# Fitting a minibinder to a pentapeptide repeat protein

The binder covered a surface near the N-terminus of a pentapeptide repeat-containing protein, where short strands and loops presented a hydrophobic patch bordered by charged side chains.

Target sequence: MEDLIHIQKTFEKIVFIDKRVNNREFEDCIFKNCDFSNSDFSNNTFMDCEFIDCNLSMTQLLGTSLKTVNFTNCKLMGIQFHSCTDFLFGVNFQDCVLDYSSFSNKKMPKTKFNNCSMKEVSFIGTILTQSVFDNCNLEGAIFNDTQLKEVNFLTAYNYKIDPEYNPMKKARFSSQGIPGLLDKYDIKIQ

Starting binder, 66 residues: MSDERYIYDVYDDDGDEVEIEVIFSPGGDTEDNLDSLEFMKDVYREEYGDPVDEPMEEVMEIVRER

A model of the two together, with the target as the first chain:
């Protein structure tokens, strides 16, 4: 009988390519130096977990709960976070590659992204109130119908955000980032 | 010190050849290594069936005896 509930475990150097890890609960677990790329991690629960130095690119998360999960120095390319369950969804990212991932329609206020590459990430319909993008590359990131109230973009760069379609009351931008709010007007800034 | 790599070929319940690769750091915590190996065994067993038990137990015994 497999053990489907993992509490206070540290998993190191696991390589799962194209594997299925489903219907499991992980509480207070640490995943370190693991490669889970292209694996099916659907229908799991992760609560108070950390992923450190892991490759999770193209991993499937359909129906998975992420409750207070921190990612440090991870590759998270092409992750469809929108497919995760909504209840208590909570993630934070430090030194991660999130290129081509989606957070569409997620409620994620007070979320921290530090030193992340976020090229072509989707935030369509996302609630990001009071979130922080610290030293993040947002090239091609899609903001449409995104709640940006009190979001900190001071050190973020390469973003293009239309203020008419993305509420941003009290959001903070650097002066160098302001042209990204004017992109829709096709003007020349010299 | 380099990571240790163990590669096993087994035949699953359908007769298909399956490669099992296990990597761990020789200086790592023995209990963490064994917890990782137990998790891997469970995942491989769900996919390939009972034939994975013997090679996985061999690796776990190597880790216990270091």
């Amino acid at each position: 009988m497999e053990d489907l509930i993992h509490i206070q475990k540290t998993f190191e150097k696991i390589v799962f390519i194209d594997k299925r890890v489903n219907n499991r609960e992980f509480e207070d677990c640490i995943f370190k130096n693991c490669d889970f790329s292209n694996s099916d991690f659907s229908n799991n629960t992760f609560m108070d977990c950390e992923f450190i130095d892991c490759n999770l690119s193209m991993t499937q998360l359909l129906g998975t709960s992420l409750k207070t999960v921190n990612f440090t120095n991870c590759k998270l390319m092409g992750i469809q976070f929108h497919s995760c369950t909504d209840f208590l969804f909570g993630v934070n990212f430090q030194d991660c590659v999130l290129d081509y991932s989606s957070f569409s329609n997620k409620k994620m206020p007070k979320t921290k992204f530090n030193n992340c590459s976020m090229k072509e990430v989707s935030f369509i319909g996302t609630i990001l109130t009071q979130s922080v993008f610290d030293n993040c590359n947002l090239e091609g990131a899609i903001f449409n119908d995104t709640q940006l109230k009190e979001v900190n973009f001071l050190t973020a760069y390469n973003y293009k955000i239309d203020p008419e379609y993305n509420p941003m009351k009290k959001a903070r931008f650097s002066s160098q980032g302001i042209p990204g709010l004017l992109d829709k007007y096709d003007i020349k800034i010299q | 010190m380099s990571d240790e790599r163990y590669i096993y070929d087994v035949y699953d319940d359908d007769g298909d050849e399956v490669e099992i690769e296990v990597i761990f750091s020789p200086g790592g915590d023995t209990e963490d290594n064994l917890d990782s190996l137990e998790f891997m065994k469970d995942v491989y067993r769900e996919e390939y069936g009972d034939p994975v038990d013997e090679p996985m137990e061999e690796v776990m015994e190597i880790v216990r005896e270091r």

The binder's first helix lay across target F11, I14, F16, V21 and F26. All structures and binding changes here were computed, and none was checked by measurement. Each variant was built on, and compared with, the best design so far, called the template.

## I23L, Y44K and R45V

In helix 1, binder Y44 rested against target F16 and K19, while R45 grazed target M1. I23, in strand 2, brushed target K13 and V15. With these mutations, engagement was predicted to be severely impaired.

No reliable bound structure emerged. Lysine at 44 would have put a positive charge beside target K19, one possible cause.

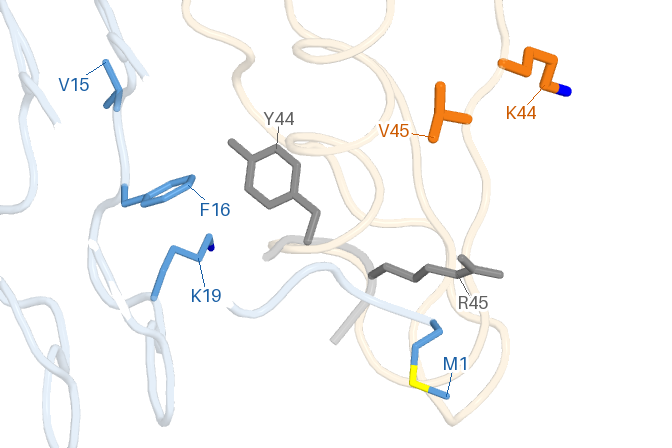
Y44K and R45V overlaid on the template's pose near target M1, F16 and K19, with old side chains gray, new ones orange and target residues blue. These views use one predicted model apiece and draw its polar contacts as dashes; the description keeps to bonds found in a majority of the models.

## F39D and E46N

Binder F39, midway along helix 1, nestled among target H6, F11, I14, F16, V21, R24 and F26. E46 formed a salt bridge with target R24 but also touched the like-charged E2. Introducing both mutations sharply lowered predicted affinity.

The binder could not be placed with confidence. Burying aspartate among hydrophobic groups is costly, and losing the salt bridge may have added to the penalty.

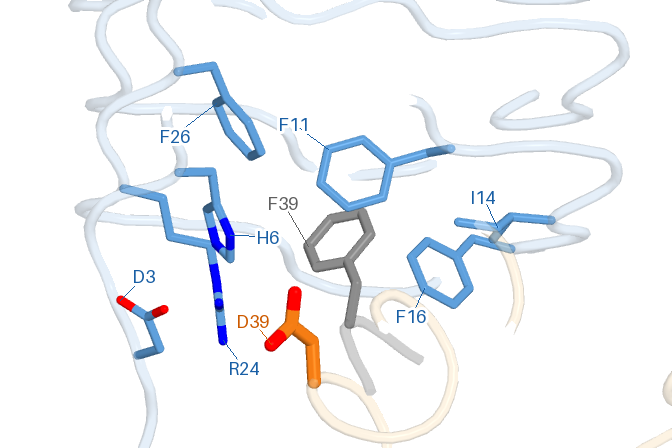
F39D overlaid on the template's pose among target F11, I14, F16 and F26.

## Y11E and S36T

Binder S36, in helix 1, hydrogen-bonded to the backbone of target E12 and touched I14. Y11, in strand 1, had no lasting target contact. The pair greatly improved predicted binding and became the template.

T36 kept both interactions, E11 stayed clear, and binder I23 replaced S25 against target K13. Threonine retains the hydroxyl and adds a methyl group, which may have fitted I14 more snugly, although Y11E could also have contributed.

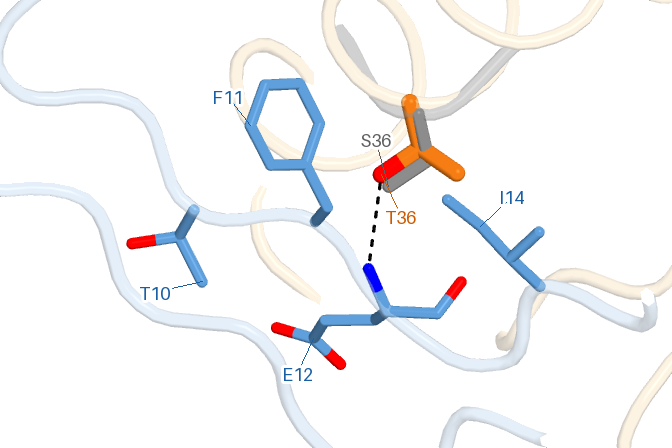
S36T beside target F11, E12 and I14.

## D32T, M40Q and E47Q

Along helix 1, binder D32 touched target T10 and lay near the like-charged E12. M40 covered target I14 and F16, and E47 skimmed K19 and R20. Computed binding improved after these mutations, and all were carried forward.

T32 contacted target T10 and E12, while Q40 kept methionine's partners. Q47 leaned on target K19 and hydrogen-bonded to the backbone of D18 and R20. Relieved repulsion and new hydrogen bonds were both plausible reasons.

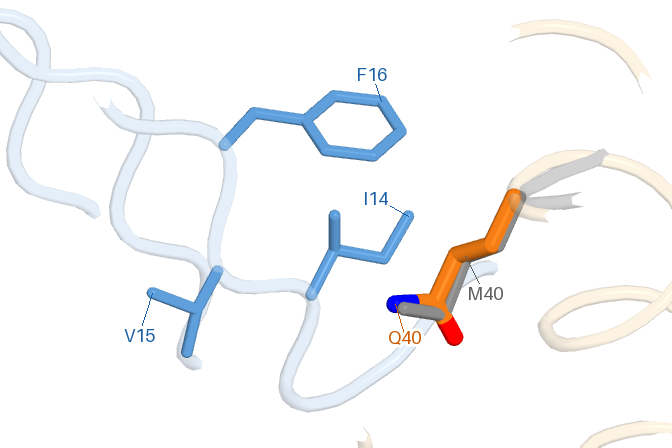
M40Q beside target I14, V15 and F16.

## D35N, F39Y and Y44F

In helix 1, binder D35 formed a salt bridge with target K9, F39 filled the hydrophobic patch, and Y44 met target F16 and K19. This variant seemed, in the model, to bind far less strongly than the template.

It had no dependable docking position. Tyrosine's hydroxyl may have been hard to bury at 39, but the other mutations could not be excluded.

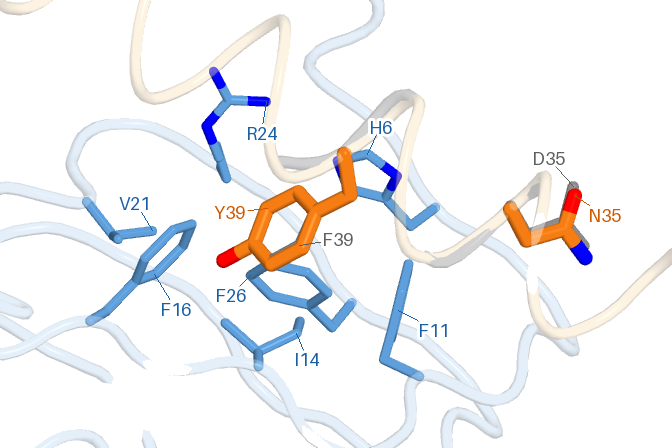
F39Y and D35N, with target H6, F11, I14 and F26.

## F24Y, N33I and D35T

Binder D35 still paired with target K9. Neither F24 in strand 2 nor N33 in helix 1 made regular target contact. With these mutations, engagement was predicted to be enhanced, giving a new template.

T35 lay against target K9 and F11, Y24 grazed K13, and I33 stayed clear. Binder F39 lost touch with target H6 and R24. The salt bridge at 35 therefore looked dispensable, perhaps offset by threonine's packing against F11.

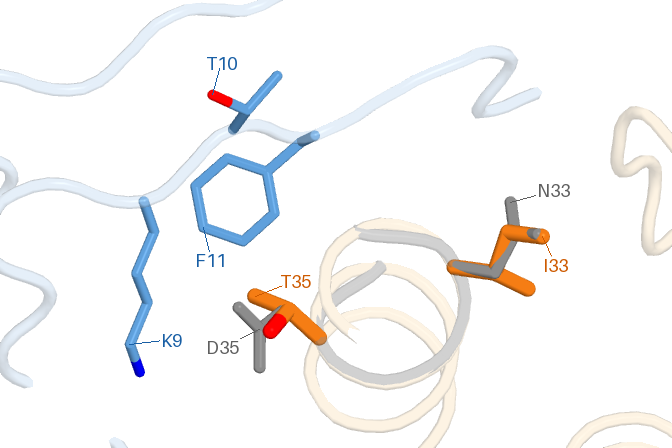
D35T and N33I near target K9, T10 and F11.

## Q40M, Q47E and P55A

Two mutations restored starting residues. Binder Q40 covered target I14 and F16, while Q47 touched K19 and R20 and hydrogen-bonded to the R20 backbone. P55, in helix 2, made no steady contact. Introducing the set lowered predicted affinity, so the template stood.

M40 kept the same partners and F39 regained target H6 and R24, but E47 only skimmed K19 and R20. Glutamate lacks glutamine's hydrogen-bond donor, so the lost backbone bond was a reasonable suspect.

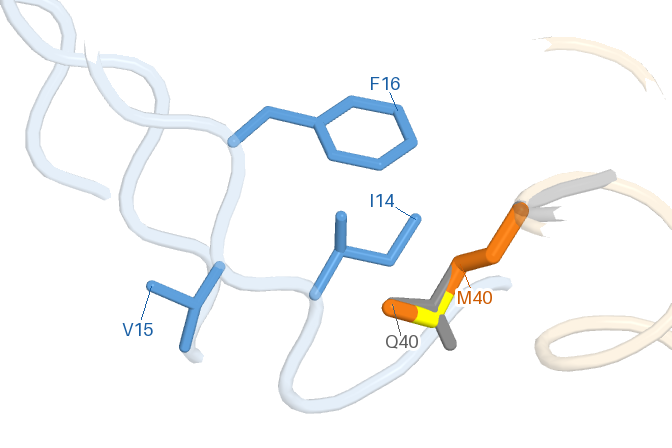
Q40M beside target I14, V15 and F16.

## F39D and E46N on the updated template

Binder F39 now contacted target F11, I14, F16, V21 and F26, and E46 still paired with target R24. The mutations greatly weakened predicted binding.

Again no credible complex formed. The intervening gains apparently could not compensate for losing the ring and the salt bridge together.

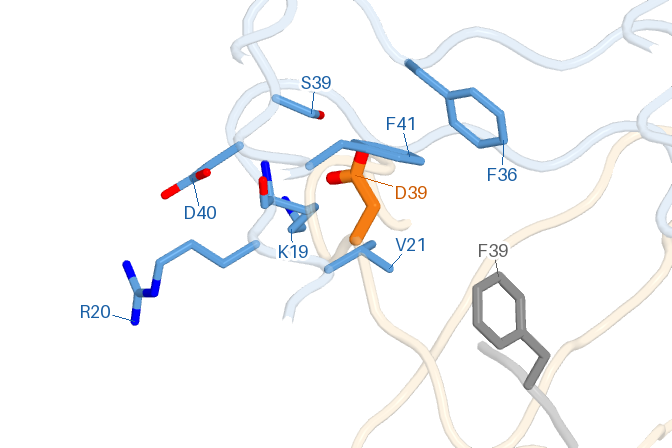
F39D overlaid on the template's pose, with target K19, R20, V21, F36 and F41.

## Y44L, P51S, D53L and E54A

Binder Y44 rested on target F16 and K19, whereas P51, D53 and E54, in helix 2, had no persistent target contacts. Computed binding improved after these mutations, and the variant became the template.

L44 kept tyrosine's partners and the helix 2 positions stayed clear. Binder F39 gained target H6 but lost F16. Leucine may have suited the F16 ring and K19's aliphatic stem, though indirect effects from helix 2 were also possible.

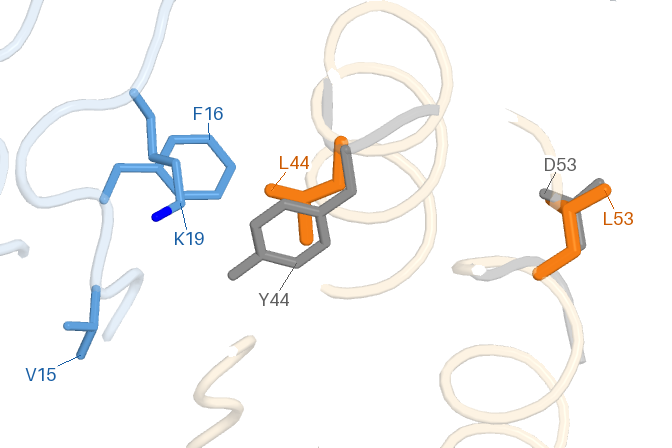
Y44L and D53L, with target V15, F16 and K19.

## I23V, T36L, L44W and E46D

Binder I23 touched target K13 and V15, T36 bonded to the E12 backbone, L44 met F16 and K19, and E46 paired with R24. The modelled variant appeared to bind much less strongly than the template.

Its placement was uncertain. Leucine removed the hydroxyl at 36, tryptophan added bulk, and aspartate shortened the reach toward target R24; any could have mattered.

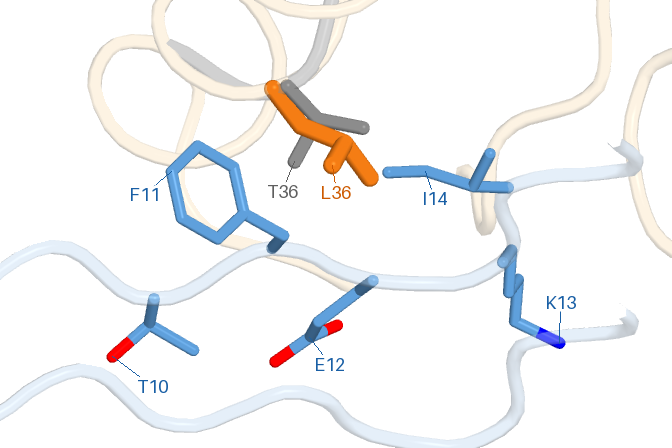
T36L overlaid on the template's pose near target E12, K13 and I14.

## T32I, T36S, Q40M and L44Y

These binder positions lined one face of helix 1: T32 met target T10 and E12, T36 met E12 and I14, Q40 met I14 and F16, and L44 met F16 and K19. With the mutations, engagement was predicted to be badly impaired.

No trustworthy arrangement was found. Three were reversions to residues that had docked in the starting design, so T32I or the combination may have been responsible.

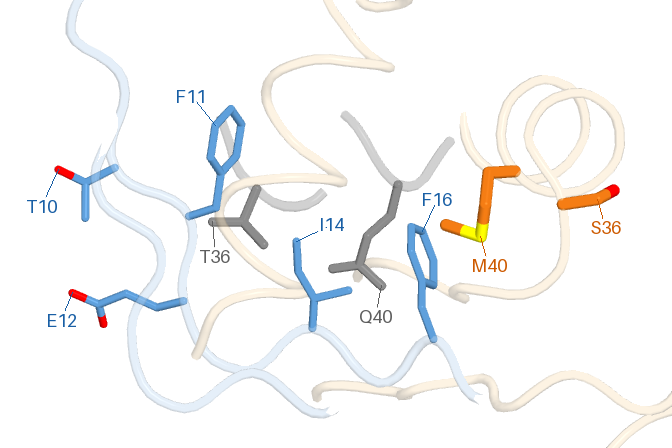
T36S and Q40M overlaid on the template's pose near target E12, I14 and F16.

## T32Y, T35M, T36I and L44Y

Binder T32, T35 and T36 covered the target strand from K9 to E12, and L44 touched target F16 and K19. Introducing these larger residues steeply lowered predicted affinity.

The bound position was unresolved. The added bulk may have crowded the strand, and isoleucine could not supply threonine's side-chain hydrogen bond.

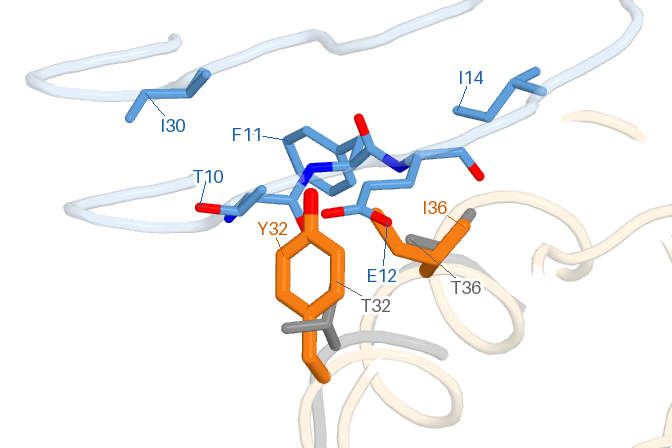
T36I and T32Y overlaid on the template's pose near target T10, E12 and I14.

## D9N, E21Q, T36S and Q47E

Binder D9, in strand 1, made no steady contact, and E21, in strand 2, touched target V15. T36 and Q47 bonded to the target backbone at E12 and R20, respectively. The mutations substantially weakened predicted binding.

Yet Q21 and S36 kept their contacts, N9 stayed clear, and F39 regained target F16. E47 traded the backbone bond and K19 contact for a salt bridge with target R20. That trade and the missing methyl at 36 echoed earlier variants, but the contacts did not explain so large a drop.

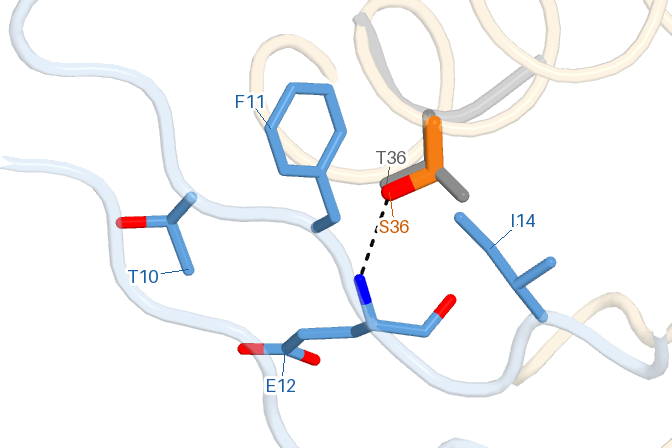
T36S beside target F11, E12 and I14.

## I23L, D42P and V43A

Binder I23 lay against target K13 and V15. In helix 1, D42 touched target E2, and V43 contacted F16 and V21. Computed binding was greatly reduced after these mutations.

No convincing complex resulted. Proline probably disrupted the helix, and alanine may have left a hydrophobic gap.

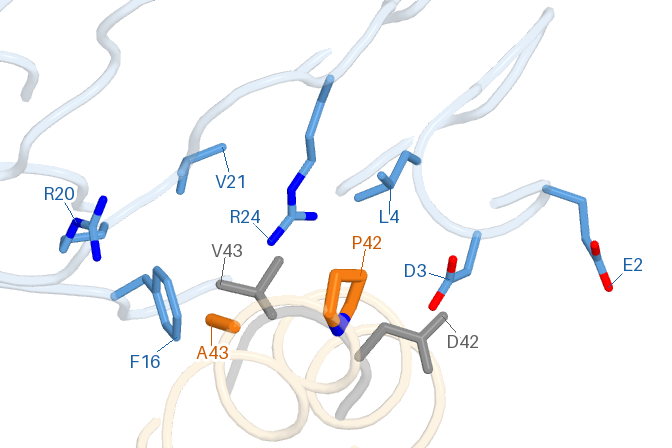
D42P and V43A near target E2, F16, V21 and R24.

## Q40V and R45I

In helix 1, binder Q40 covered target I14 and F16, while R45 had no regular contact. This variant seemed, by prediction, to bind far less strongly than the template.

V40 kept the same partners and I45 stayed clear. However, binder D3 and I23 lost target K13, E21 lost V15, and S25 picked up K13. Two β-branched residues may have strained the helix and shifted the binder.

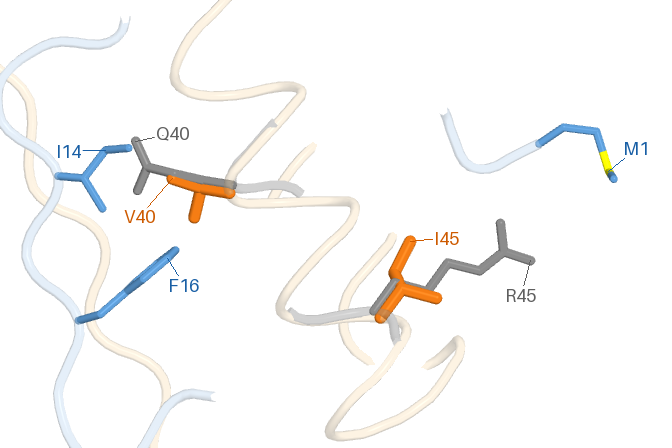
Q40V and R45I, with target M1, I14 and F16.

## What this target wants from a binder

The best design was the Y44L, P51S, D53L and E54A variant. It carried Y11E, F24Y, D32T, N33I, D35T, S36T, M40Q and E47Q from earlier templates, and had a confidently modelled interface and far better predicted binding than the start.

Final binder: MSDERYIYDVEDDDGDEVEIEVIYSPGGDTETILTTLEFQKDVLREQYGDSVLAPMEEVMEIVRER

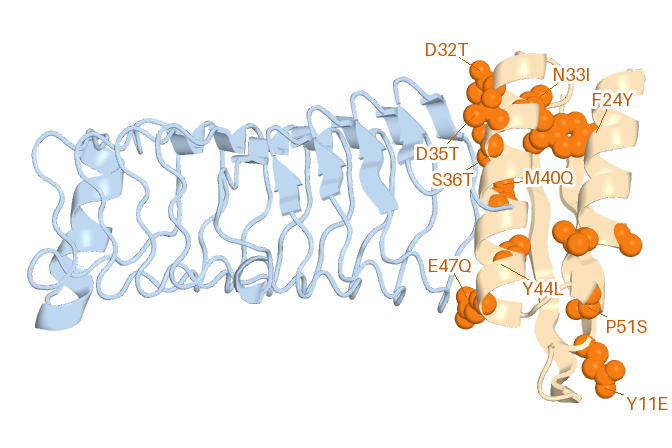
The final complex, with the target pale blue, the binder pale orange and side chains differing from the start as orange spheres.

No mutation was tested alone, so these preferences are inferences. The predictions favored a hydrophobic core on helix 1: binder F39 against target F11, I14 and F26, with V43 and L44 against F16. Beside it they favored small polar threonines at 32, 35 and 36, the last bonding to the target E12 backbone, and glutamines at 40 and 47, the latter bonding to the R20 backbone. At the rim, binder D3 and E46 supplied negative charges for target K13 and R24, while I23 covered K13 and V15.

The predictions disfavored combinations that put a charge or hydroxyl at binder position 39, lysine at 44, bulky residues in place of the threonines, valine at 40, glutamate at 47, or proline within the binding helix.